# Designing a nanobody against a VOC family protein

The target was a VOC family protein from Pseudomonadota: MIGYTCVGTNDLDRAVHFYSELFGLLGAQAFFKSDRGIGWGVSRDKPMFSVLKPFNGEQATAGNGTMVALSASSPEEVQALHAKAIALGGTDEGSPGPRGSGFYGAYFRDLDGNKLAAFCMVKV

The starting nanobody, numbered sequentially rather than by an antibody scheme, was: QVQLQESGGGLVQAGGSLRLSCKASGIIFSNYVMTWYRQAPGKERELVALIGLQGSSFTVDSVKGRFTISRDNVQNTVYLEMNNLKPEDTAVYYCNARDVETEIHYWGQGTQVTVSS

Co-folded model of the target and the binder:
Amino acid sequence: MIGYTCVGTNDLDRAVHFYSELFGLLGAQAFFKSDRGIGWGVSRDKPMFSVLKPFNGEQATAGNGTMVALSASSPEEVQALHAKAIALGGTDEGSPGPRGSGFYGAYFRDLDGNKLAAFCMVKV
Amino acid sequence: QVQLQESGGGLVQAGGSLRLSCKASGIIFSNYVMTWYRQAPGKERELVALIGLQGSSFTVDSVKGRFTISRDNVQNTVYLEMNNLKPEDTAVYYCNARDVETEIHYWGQGTQVTVSS
């Protein structure tokens, strides 16, 4: 259903470094690049994540109540993604752990304040 | 047929070093996220280090600064360089390959690492 998502940045080179290192743990690759931004995915037939400078040229802001959740394959990958995001200068928003209903998740923000989750489903 | 073969384990004194290798066949190695796990007797298997397709990597805090994961996509091999080994590092070390698209996992048979005090 979702084809791609976009988040805004005020420093594209910094955001590209953050997401390239983070998404590298998932095996994602950059599929397109422009002066305004870059998009990553694991394959062309799966959803992509992109980071862009705002079209109107004004400062990017985080959308209150907005979050993009990254699908991981195991609790260990959730832990790895969360720890890597913090090491890259991101903000901790919830340590890895069970969240109920078979969800295992962790939460963080990138360097522009955009909120993300890493999650997987665990067998009950 | 997919095969992952670990090697380089053995007996070493505390403070010593070992380099583990995992050679892959029957897969397109450059399409796989490679992970080292370990399992000590009576304990659950735990992740040690992970490396993505283009070299982005992660190591758990308990071995950070001592263990380094790397990969050679020409030789179809992932490595774990282990320095300043401690008795608590004693375990069977397993190589894991995960296809980034299908999420299918393959496992090696493991190599024993024993660190004497």

All structures and effects on binding described here came from computation, not from experiment.

## CDR2 and CDR3 against the target's helices

The first design, G52R in the nanobody's CDR2, was predicted to destabilize the complex severely. G52 had only grazed target G24, and with arginine in its place the nanobody could not be positioned reliably. Glycine has no side chain, so its slight contact may have marked a close approach with no room for a long, charged residue.

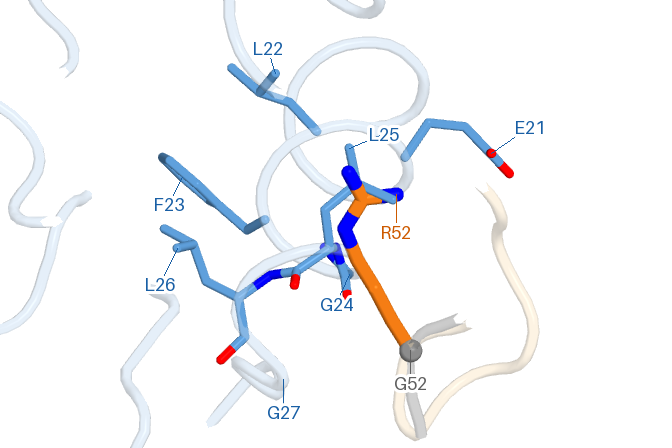
G52R is laid onto the parent's pose near target E21 to G27, with the old residue in gray, the new side chain in orange and target residues in blue. Here and below, any dashes link polar atoms that lie close in one sampled model; a bond that most other predictions lack is treated as absent in the text.

With R98T in CDR3, the nanobody was predicted to bind far more weakly than the parent sequence. R98 had rested against target S73, hydrogen-bonded to it and formed a salt bridge with target E77. The mutant had no convincing binding mode, probably because threonine is both short and uncharged.

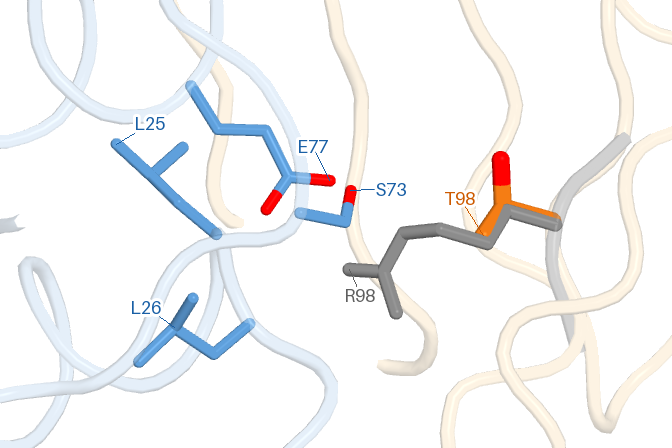
R98T is shown with target L25, L26, S73 and E77.

The G52N design was predicted to form a much less stable complex. The light touch of glycine on target G24 again gave way to an uncertain placement. Asparagine is neutral and much smaller than arginine, which suggested that the position needed the minimal size or backbone freedom of glycine.

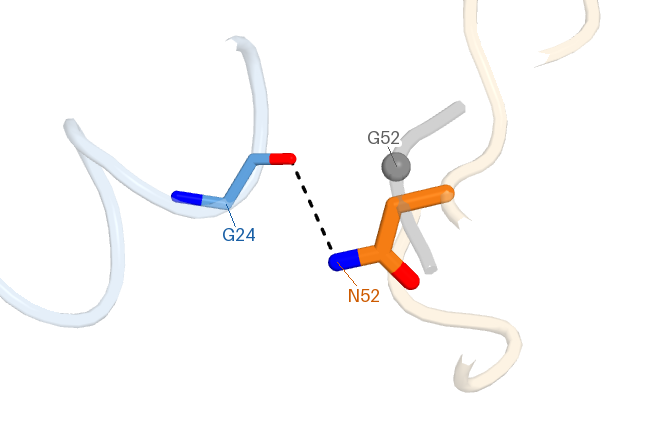
G52N is shown beside target G24.

A large destabilization was predicted for L50Y in CDR2. L50 had lain against target L25, a pairing of aliphatic side chains that keeps nonpolar surface away from water. No dependable arrangement emerged with tyrosine, whose rigid ring and polar hydroxyl may not have fitted the same space.

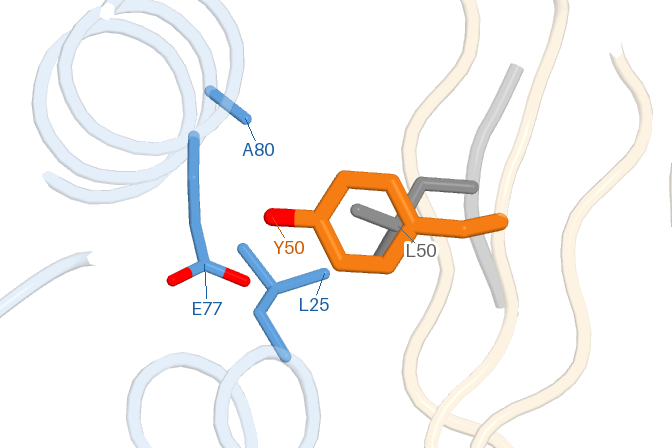
L50Y is shown with target L25, E77 and A80.

The CDR2 mutation S57W was predicted to leave stability about unchanged, and it was not carried forward. Serine and tryptophan both hydrogen-bonded to target K84 through their own backbone, which plausibly explained why such different side chains were tolerated. Elsewhere, nanobody R98 lost its packing against target S73, with no evident net cost.

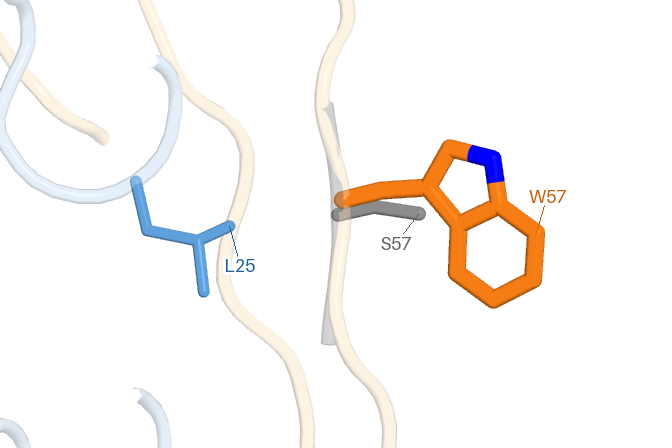
S57W is shown near target L25.

Next door, the F58Y design was predicted to bind about as tightly as the parent sequence, so F58 stayed. Both rings covered target L25, A80 and A83, a nonpolar patch on the helices. The shared aromatic ring apparently did the work, and the hydroxyl added no new contact.

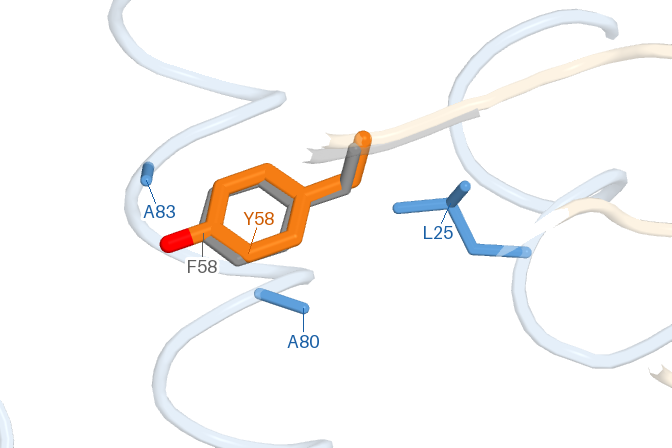
F58Y is shown with target L25, A80 and A83.

## Around target G27 and the neighboring helices

V100F in CDR3 was predicted to destabilize the complex. Valine had sat against G27 in a target loop, and phenylalanine kept that contact while also reaching target V42. Touching more of the target did not help, perhaps because accommodating the ring cost more than the added contact returned.

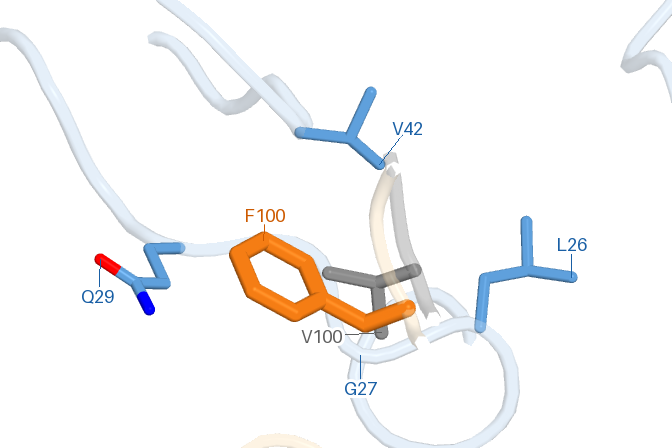
V100F is shown with target L26, G27, Q29 and V42.

Much weaker binding was predicted for R98L. Leucine could supply neither the side-chain hydrogen bond to target S73 nor the salt bridge to target E77, and the modelled complex was unreliable. Since a polar and a nonpolar replacement had both fared badly, the position seemed to depend on the charge and reach of arginine.

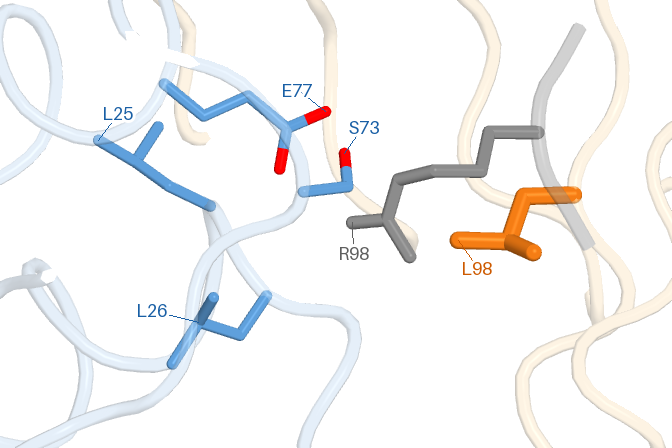
R98L is shown with target L25, L26, S73 and E77.

In CDR2, S56G was predicted to destabilize the complex greatly. S56 had hydrogen-bonded to the backbone and side chain of target E21 and nestled against target G24, whereas the glycine design found no well-defined placement. Lost hydrogen bonds, lost packing or a more flexible loop could each have been responsible, and this design alone could not separate them.

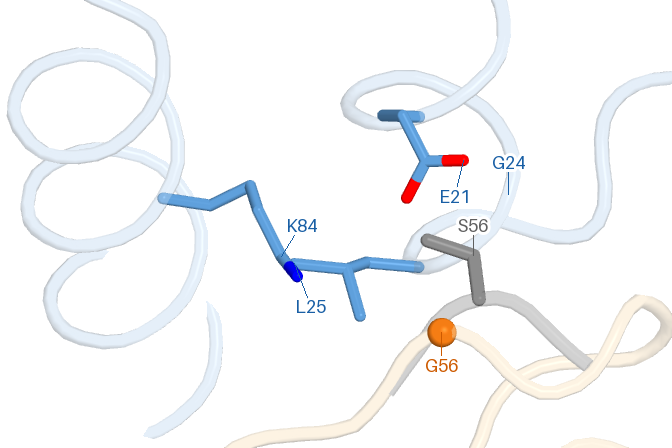
S56G is shown with target E21, G24, L25 and K84.

The design carrying F58D was predicted to bind far more weakly. It lacked the ring that had covered target L25, A80 and A83, and it yielded no trustworthy complex. A short, charged side chain is costly to strip of water, and this nonpolar patch probably offered little in return.

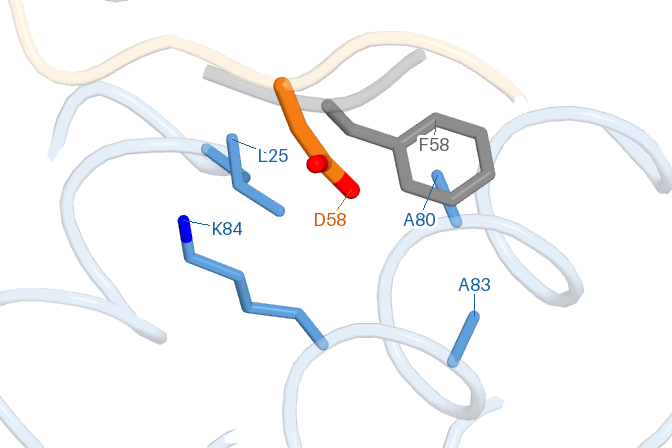
F58D is shown with target L25, A80, A83 and K84.

For V33F in CDR1, the prediction was a sharp loss of complex stability. V33 had only brushed target L25, L26 and G27, and with phenylalanine the nanobody's position became uncertain. As at nanobody position 52, a marginal contact apparently did not signal a cavity waiting to be filled.

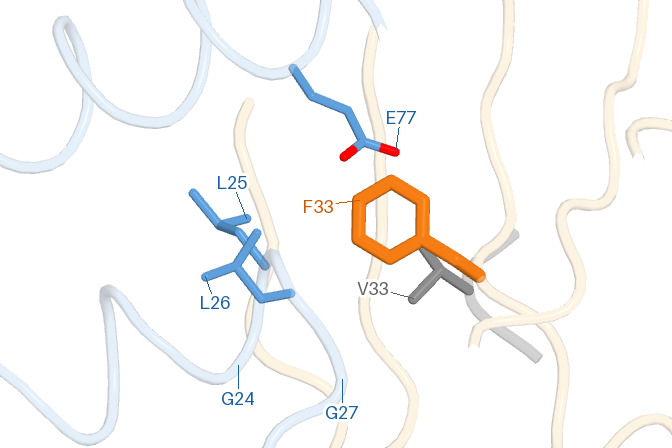
V33F is shown with target G24 to G27 and E77.

V100A was predicted to stabilize the complex, and this design became the parent sequence. Alanine kept the contact with target G27. Elsewhere, nanobody L53 gained packing against target Q29 and nanobody E101 gained a hydrogen bond to target S43, while nanobody R98 lost its hydrogen bond and packing with target S73. Taken with V100F, this suggested that a smaller side chain let the loops settle more comfortably against the target.

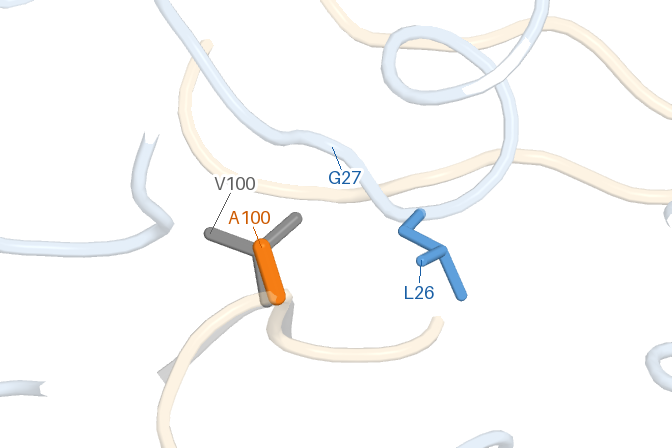
V100A is shown with target L26 and G27.

Compared with this new parent sequence, the F58W design was predicted to bind more weakly. Tryptophan still met target A80 and A83 but lost the contact that phenylalanine had made with target L25. Tyrosine had preserved that contact, so the patch appeared to suit a six-membered ring better than the larger indole.

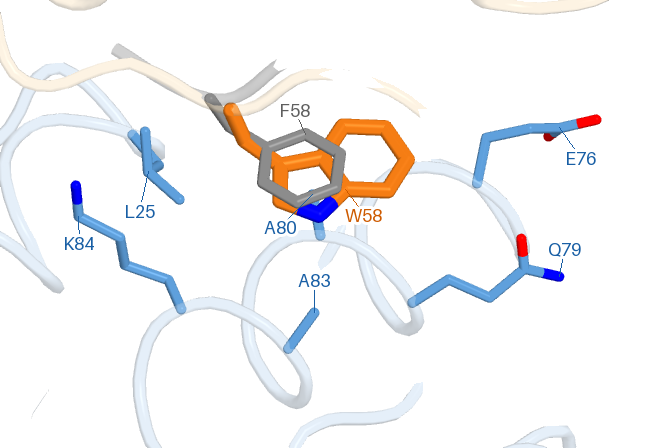
F58W is shown with target residues including L25, A80 and A83.

Tighter binding was predicted for S56P, which joined V100A in the parent sequence. In the V100A model, S56 lay against target E21 and G24 without its original hydrogen bonds, and proline kept the same packing. The contacts alone therefore did not explain the gain. One reading fitted both S56G and S56P: the position benefited from a compact side chain and a restrained backbone, and glycine loosens a loop whereas proline stiffens it.

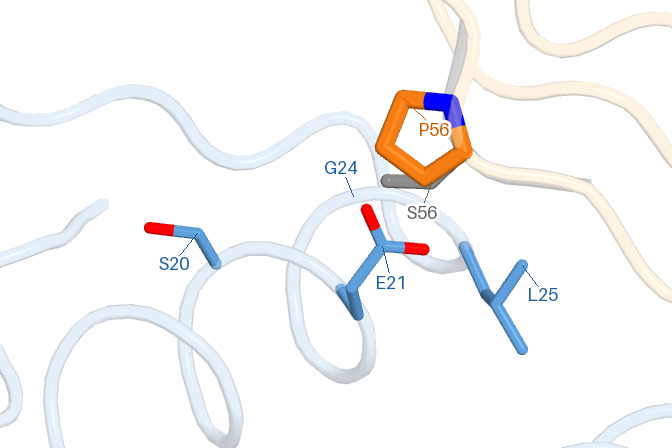
S56P is shown with target S20, E21, G24 and L25.

## CDR3 and the target's loops

A100M was predicted to destabilize the complex severely. Alanine had fitted against target G27, but methionine left the nanobody without a reliable binding mode. This agreed with the inference from valine and phenylalanine that space here was limited, even for a flexible side chain.

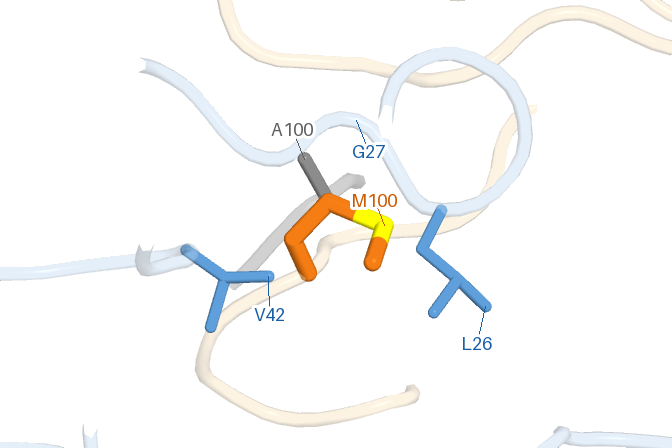
A100M is shown with target L26, G27 and V42.

With E103Y, the nanobody was predicted to bind far more tightly, and the mutation was kept. E103 had touched only target S73. Tyrosine lay along target S71, A72 and S73 and hydrogen-bonded to the backbone of S71. It probably suited this loop because a flat ring can cover small residues while a hydroxyl can pair with exposed backbone. Removing a negative charge may also have contributed.

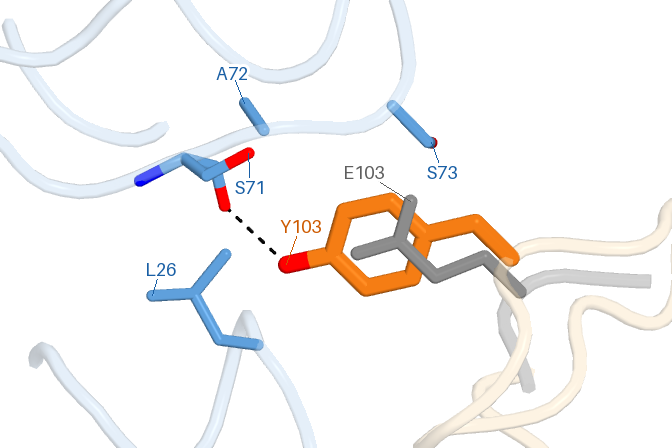
E103Y is shown with target L26, S71, A72 and S73.

## The interface as a whole

The best design combined S56P, V100A and E103Y, and it was predicted to bind far more tightly than the starting nanobody.

Its sequence was: QVQLQESGGGLVQAGGSLRLSCKASGIIFSNYVMTWYRQAPGKERELVALIGLQGPSFTVDSVKGRFTISRDNVQNTVYLEMNNLKPEDTAVYYCNARDAETYIHYWGQGTQVTVSS

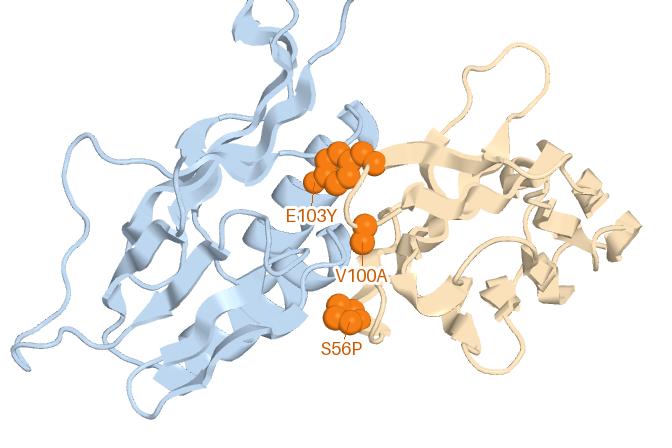
The final complex is shown with the target in pale blue, the nanobody in pale orange and the side chains from S56P, V100A and E103Y as orange spheres.

On the target's helices, the predictions favored nonpolar side chains of the right shape: nanobody L50 against target L25, and phenylalanine or tyrosine at position 58 over target L25, A80 and A83. They also favored proline at nanobody position 56, against target E21 and G24. Position 57 bonded to target K84 through its backbone and accepted either serine or tryptophan.

In CDR3, the predictions favored arginine at 98 for its salt bridge to target E77; in the final model it also hydrogen-bonded to target S73 and the backbone of target L26. They preferred alanine at 100 opposite target G27, and tyrosine at 103 along target S71 to S73. Nanobody Y37, L47, L53, E101 and H105 also touched the target in that model, but their preferences were not tested.

The changes to avoid, according to the predictions, were added bulk at nanobody positions 33, 50, 52 and 100, glycine at 56, aspartate or tryptophan at 58, and shorter, uncharged replacements for R98.